User: The target is an adenylate cyclase from Dethiosulfovibrio, possibly just one domain of it.

Target sequence: MGTEIERKYLCKVVGTPRGDRRRIDQRYLLASKSLEVRLRSVVESCFFTVKTGGGMVRGEWESPIPSWLFRLVGCFAPWRIEKTRYLAGSWEVDIYPDLPGLAVAEVELPNESSPVPPLPGWLDLVEEITWDPRWKNKKLAKDGFPKRRNDG

Starting minibinder, 65 residues: SLFDDMDPDERVRLSIAILIEYALRNGNAEQLRALLANLDDEDIYRFFRRIYRRARRRLRRRRRR

The predicted pose of the binder on its target:
């Protein structure tokens, strides 16, 4: 019921990024299929997040934490991902320092049949990655960015 | 530093224990317990329950002052 539909696209950055800009630093203490325990810094705010998955029930819990606590325990996290997020209309566009020239654009839609709005003009579509688990942030933090395969 | 010699898994466990204790002191621990009670992996559930119970014991000792 109430399926939130997120569509996700790998894009080429072809212009100057525009929109509200947020620097994000995520650090993962645990990152498995069924459990994510992470720290997140968004601009000046820090959070401790636990997400559960698998089975029919998914859950998320989050609590603000002070920045000193983020710094104290964040250095022990085995995996980390940094990105800059731009809010551009309905789009959230993530640009990663380790993925130059490319971006990941996400949009939330009311249902599966909703039309996908046009990408911001500073992006060109490369491919849809909505269902590609390699592009989840916890996976990017653990394994790095997927390489484009030569399908030849 | 003293933490540089600690086993990496011990550092993660310590980090999670500190974070849970902070959450218990600052109010939102019951939602976390409810989330963890719905885990379908018994080993993960026991891991978090042990940390949660130790943190709650420390909080209760402080309240006795």
């Amino acid at each position: 019921m109430g399926t939130e539909i997120e569509r996700k696209y790998l894009c080429k950055v072809v212009g100057t990024p525009r929109g509200d800009r947020r620097r994000i630093d995520q650090r993962y203490l645990l990152a498995s299929k069924s459990l994510e325990v992470r720290l997140r810094s968004v601009v000046e705010s820090c959070f401790f997040t636990v997400k559960t998955g698998g089975g029919m029930v998914r859950g998320e819990w989050e609590s603000p934490i002070p920045s000193w606590l983020f710094r104290l325990v964040g250095c022990f996290a085995p995996w980390r991902i940094e990105k800059t997020r731009y809010l551009a209309g309905s789009w959230e566009v993530d640009i990663y320092p380790d993925l130059p020239g490319l971006a990941v654009a996400e949009v939330e839609l009311p249902n599966e049949s909703s039309p996908v709005p046009p990408l911001p003009g500073w992006l060109d579509l490369v491919e849809e990655i909505t269902w590609d688990p390699r592009w989840k942030n916890k996976k990017l933090a653990k394994d790095g960015f997927p390489k484009r395969r030569n399908d030849g | 530093s003293l933490f540089d010699d600690m086993d990496p898994d011990e550092r993660v466990r310590l980090s999670i224990a500190i974070l849970i204790e902070y959450a218990l002191r600052n109010g939102n621990a019951e939602q976390l317990r409810a989330l963890l009670a719905n885990l379908d992996d018994e080993d993960i559930y026991r891991f978090f329950r042990r940390i949660y119970r130790r943190a709650r014991r420390r909080l209760r000792r402080r309240r006795r002052r």

What does the site look like?

Reply: It is largely hydrophobic, spanning target strand residues such as L29, L30, F48, V50 and W61, helical residues L69, V73 and F76, and nearby loops. The binder meets it with three helices. All structures and outcomes here are computed predictions, not laboratory measurements. Each round is compared with the parent, the best design so far.

User: What do N28Q and L35M do in the binder's second helix?

Reply: The pair is predicted to bind better and becomes the parent. N28 packs against target W61 and makes a backbone hydrogen bond with it, whereas Q28 only grazes target W61 and S63. M35 keeps leucine's contacts with target V50 and W61 but drops T52, G59 and E60. Although binder V12 gains target L30, the contacts don't explain the improvement.

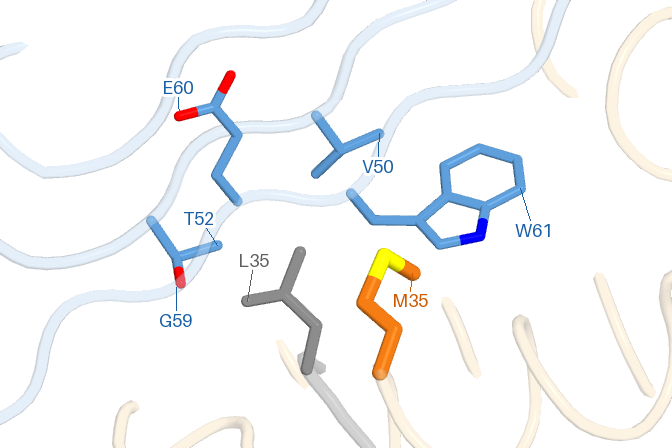
L35M beside target V50, T52 and W61, with the old side chain gray, the new one orange and target residues blue. Each close-up shows one of several predicted models, with close polar atoms joined by dashes; the text goes by what most predictions agree on, which may be fewer bonds.

User: How about L19R with F47E?

Reply: Predicted affinity is far lower, so the parent stays. In the first helix, L19 nestles against target L39, F48, I65, L69 and V73; in the third, F47 rests on target L30. Neither replacement holds a contact, and the binder sits differently. Charges probably suit these oily surfaces poorly.

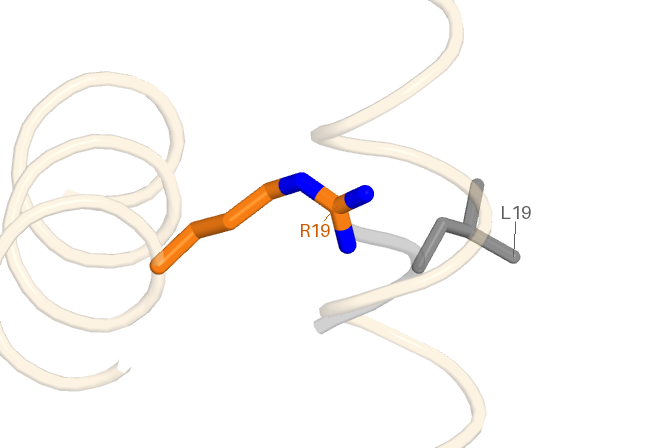
L19R, with the old binder laid onto the new pose.

User: And D40N with F47H?

Reply: This scores far below the parent. Binder loop position 40 has no lasting contact either way, while H47 loses target L30. Binder I16 and I18 also lose packing, though its Y45 gains hydrogen bonds to target S34. Histidine's polarity is a plausible cause, but it isn't tested alone.

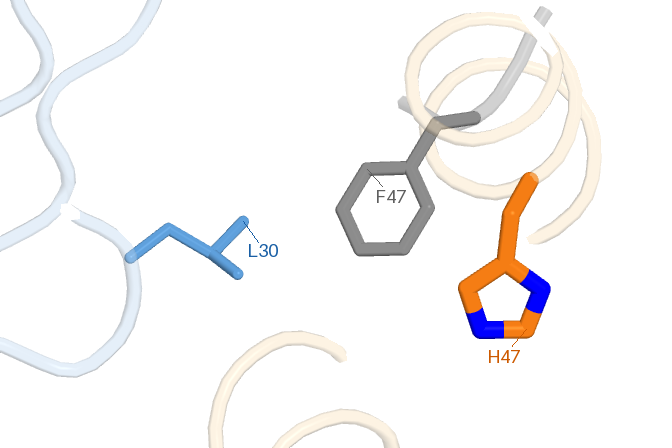
F47H beside target L30.

User: What does I44L do in the third helix?

Reply: It is predicted to bind worse. Both isomers touch target L35. Binder Q28 gains packing with target W61 and binder V12 loses target L30, a trade that leaves the cause unclear.

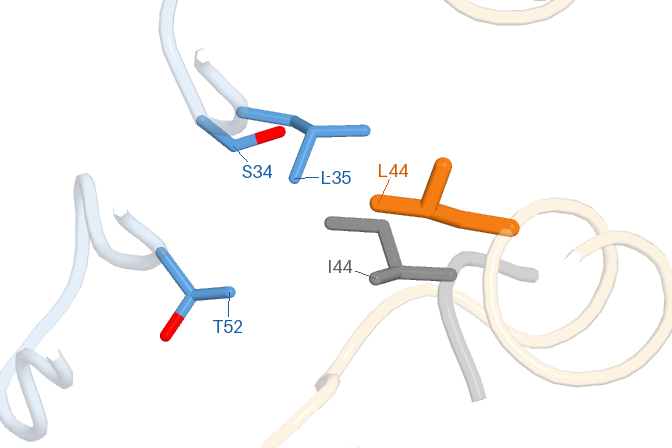
I44L with target S34, L35 and T52.

User: What about Q31A and L32M in the second helix?

Reply: Together they are computed to be unfavorable. Position 31 still skims target W61 and position 32 still leans on it, so the contacts offer no explanation.

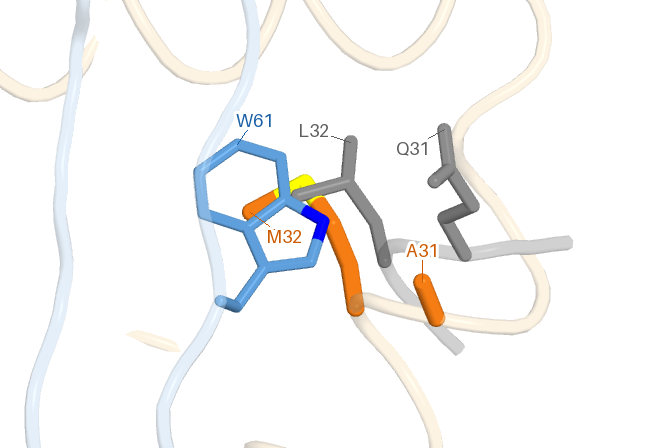
Q31A and L32M beside target W61.

User: And L32F with M35R?

Reply: That design is far less likely to bind, by the model. The parent's L32 and M35 both cover target W61, with M35 also reaching target V50, but the variant cannot be placed reliably. Extra bulk, a charge on a hydrophobic patch, or both could be responsible.

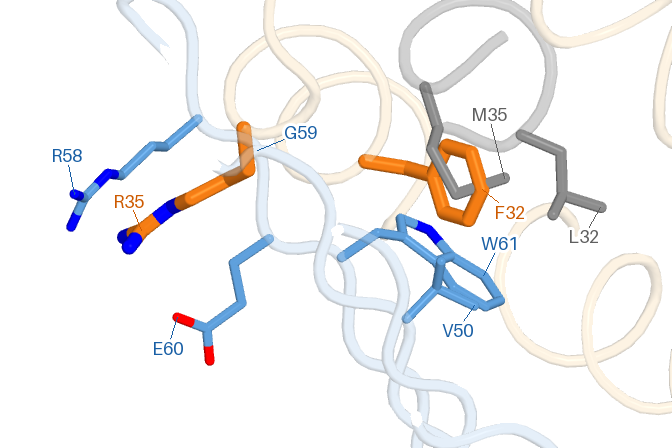
L32F and M35R laid onto the earlier pose, near target V50, R58 and W61.

User: What happens with F47M?

Reply: Predicted affinity is higher, and the edit is carried forward. Methionine keeps the contact with target L30, perhaps fitting more easily than a rigid ring. Binder E42 and Y45 gain hydrogen bonds to target S34, while binder V12 and S15 lose target L30 and L29, respectively.

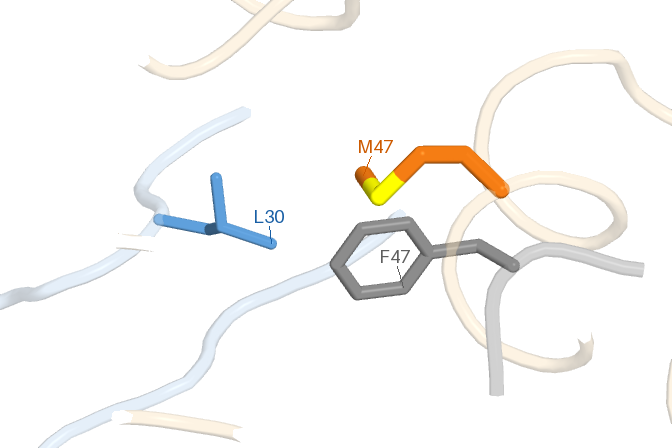
F47M beside target L30.

User: How do D5G and I44D fare?

Reply: They score above the parent and are both kept. Binder loop position 5 has no stable contact before or after. D44 still touches target L35 and adds hydrogen bonds to target S32 and S34, as binder E42 and Y45 lose theirs to S34. Binder Q28 and Q31 also engage target W61. A carboxylate suits serine hydroxyls, so D44 may drive the gain, though this round doesn't isolate it.

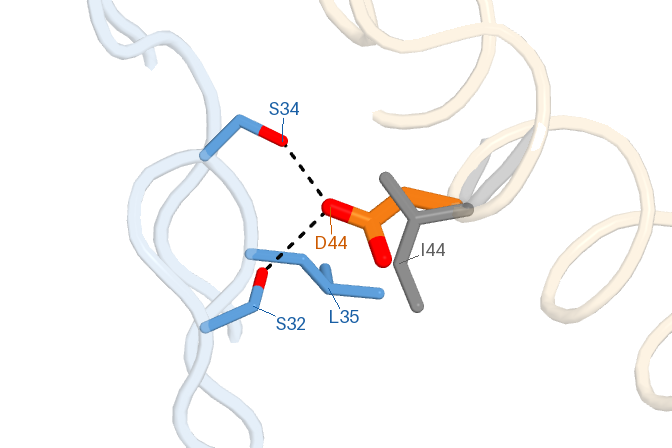
I44D with target S32, S34 and L35.

User: What does Q28H change?

Reply: Predicted affinity is about the same, so Q28 stays. Histidine still lies against target W61, but its hydrogen bond goes to target S63 instead of W61, apparently an even exchange.

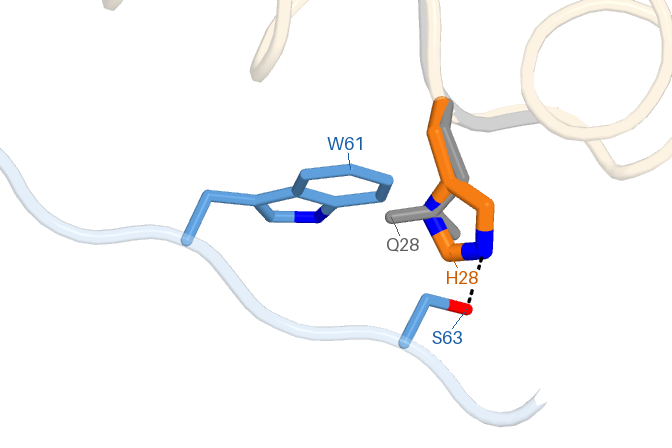
Q28H with target W61 and S63.

User: And L19R with M47V?

Reply: The pair is predicted to bind far worse. R19 loses leucine's hydrophobic cluster, V47 loses target L30, and the binder shifts. This echoes the earlier L19R round, although both rounds also alter binder position 47.

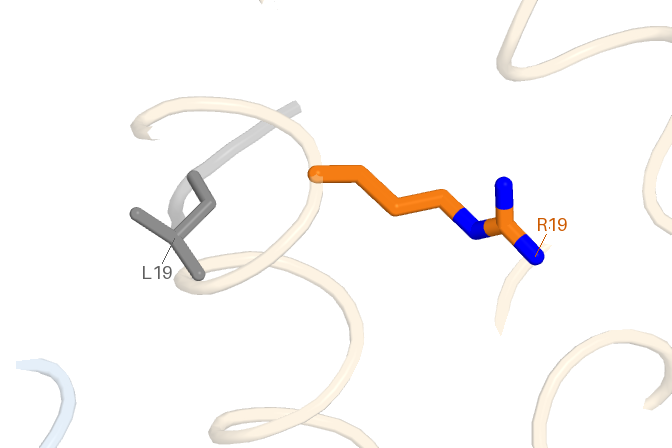
L19R, with the earlier binder superimposed on the new pose.

User: What about Q28L and N38H, both in the second helix?

Reply: They score about level with the parent and aren't kept. L28 gives up the hydrogen bond to target W61 and only brushes it. H38 trades asparagine's hydrogen bond to target T52 for packing against target V57. Neither bond seems essential.

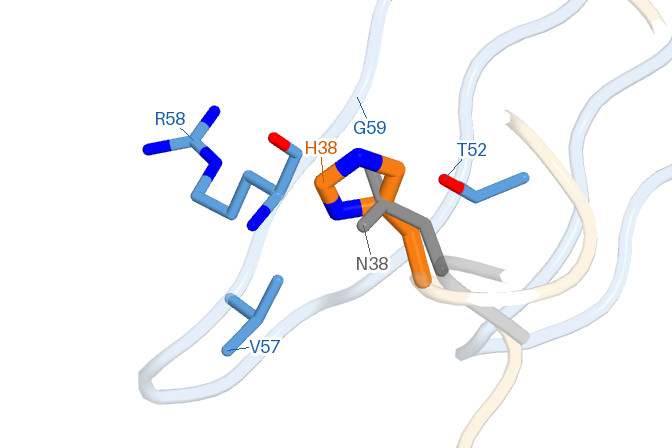
N38H near target T52, V57, R58 and G59.

User: What does L19Q do alone?

Reply: It is computed to be strongly unfavorable. Glutamine still reaches target L39, F48 and L69 but loses V73. Nearby packing rearranges, with binder I20 leaving target F48, for instance. The likely cost is burying a polar amide among side chains that cannot hydrogen-bond with it.

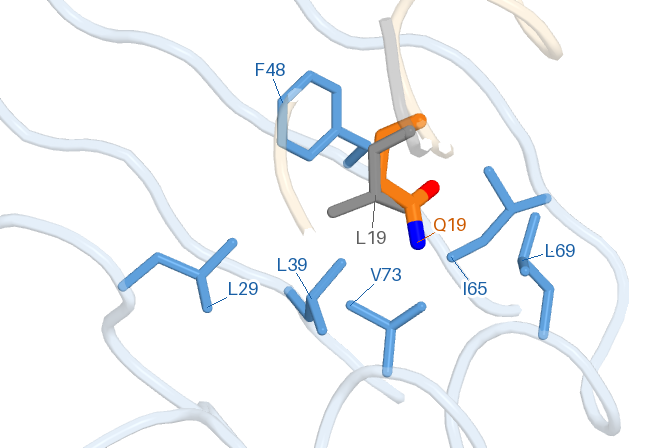
L19Q among target L39, F48, L69 and V73.

User: And Q28N, restoring the starting residue?

Reply: Predicted binding is essentially unchanged, and the parent stands. Asparagine replaces glutamine's contacts at target W61 with a backbone hydrogen bond there and another bond to target S63. In this background, glutamine has no clear advantage.

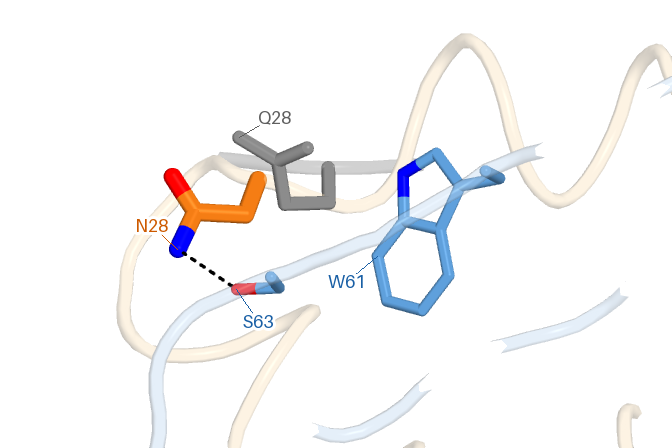
Q28N with target W61 and S63.

User: What about reverting with M35L?

Reply: It scores about the same, so M35 remains. Leucine covers target V50, T52, E60 and W61, missing only G59 from methionine's current reach. Thus neither first-round edit appears individually necessary in this parent.

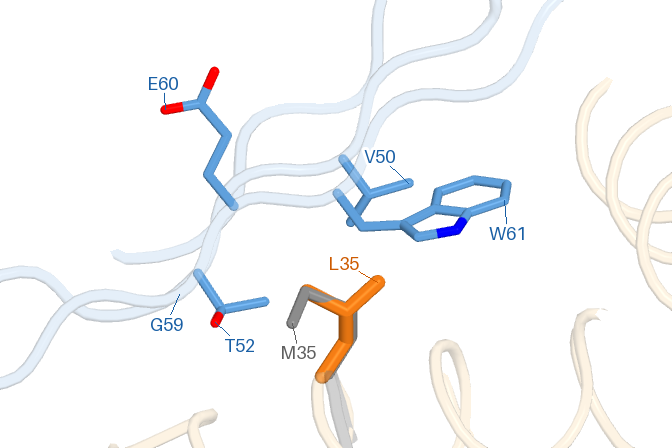
M35L against target V50, T52, G59, E60 and W61.

User: And M35L together with L39I?

Reply: The model finds it about as likely to bind, and neither edit is adopted. Binder L35 matches methionine's contacts, and I39, in a binder loop, touches target L35 and T52 just as leucine does. Similar hydrophobic shapes seem interchangeable here.

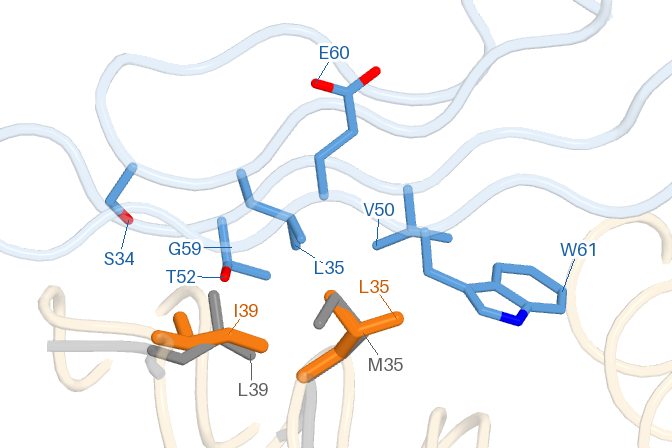
M35L and L39I with target L35, V50, T52 and W61.

User: How do A23V and M35V do?

Reply: Predicted affinity holds roughly steady, leaving the parent in place. In the first helix, V23 adds target F48 to alanine's contact with W61. The shorter V35 loses target V50 but gains a backbone hydrogen bond with T52, and binder Q28 moves from target W61 to S63 and P64. Gains and losses may cancel.

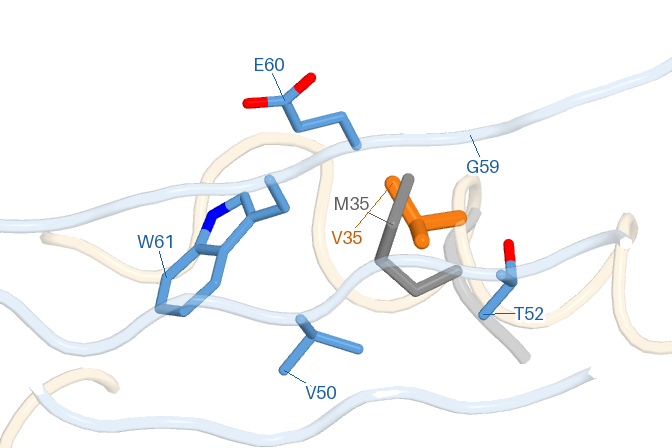
M35V near target V50, T52 and W61.

User: What about L19V with D40E?

Reply: This is predicted to bind worse. V19 keeps target F48 and L69 but loses L39 and V73, while binder position 40 only skirts the target's loop either way. Valine probably underfills the space, though E40 may contribute.

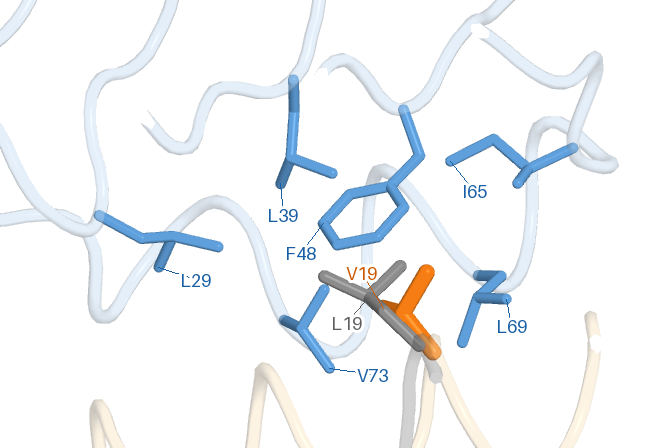
L19V among target L39, F48, L69 and V73.

User: And L19F with M35F?

Reply: The pair scores far below the parent. L19 sits in the cluster around target F48, and M35 lies across target V50, T52 and W61, but with both replaced the model finds no dependable arrangement. Either ring may be too bulky.

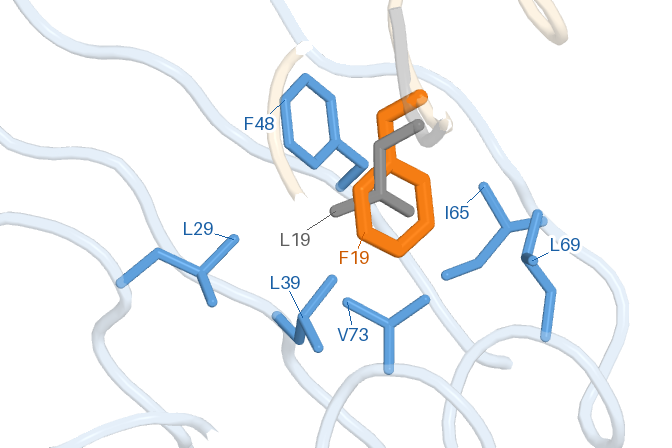
L19F with target L39, F48, L69 and V73.

User: Which design is best overall?

Reply: The one carrying D5G, N28Q, L35M, I44D and F47M. It is predicted to bind far better than the start, with a confidently modelled interface.

Final sequence: SLFDGMDPDERVRLSIAILIEYALRNGQAEQLRAMLANLDDEDDYRMFRRIYRRARRRLRRRRRR

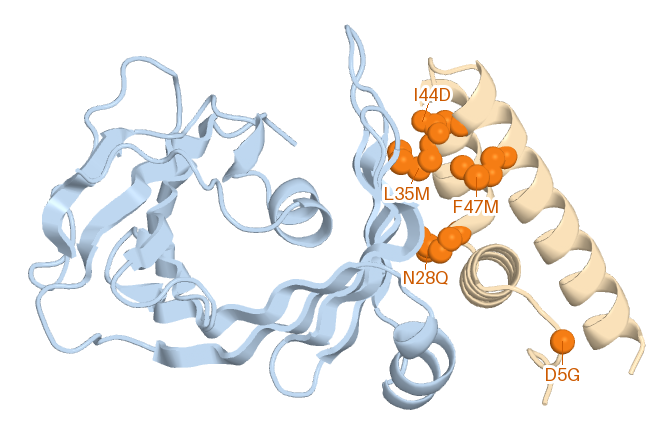
The final complex, with the target pale blue, the binder pale orange and side chains that differ from the start as orange spheres.

User: What does this target want from a binder?

Reply: The predictions favor a closely fitted hydrophobic face with polar partners at its edge. Binder position 19 prefers leucine against target L39, F48, L69 and V73. Every design with a charged, polar, smaller or aromatic residue there fares worse, though only glutamine is tested alone. Binder F3, V12, I16, I20, Y22 and F48 also provide packing but are never varied.

In the third helix, the predictions favor methionine at 47 against target L30, and probably aspartate at 44 beside target S32 and S34. Leucine at 44 is disfavored, as are the paired edits that put glutamate, histidine or valine at 47.

Around target W61 there is more freedom: binder position 28 accepts several side chains, and 35 accepts methionine, leucine or, alongside A23V, valine. The predictions favor keeping 35 aliphatic and avoiding combinations that bring charge or bulky rings into these hydrophobic contacts.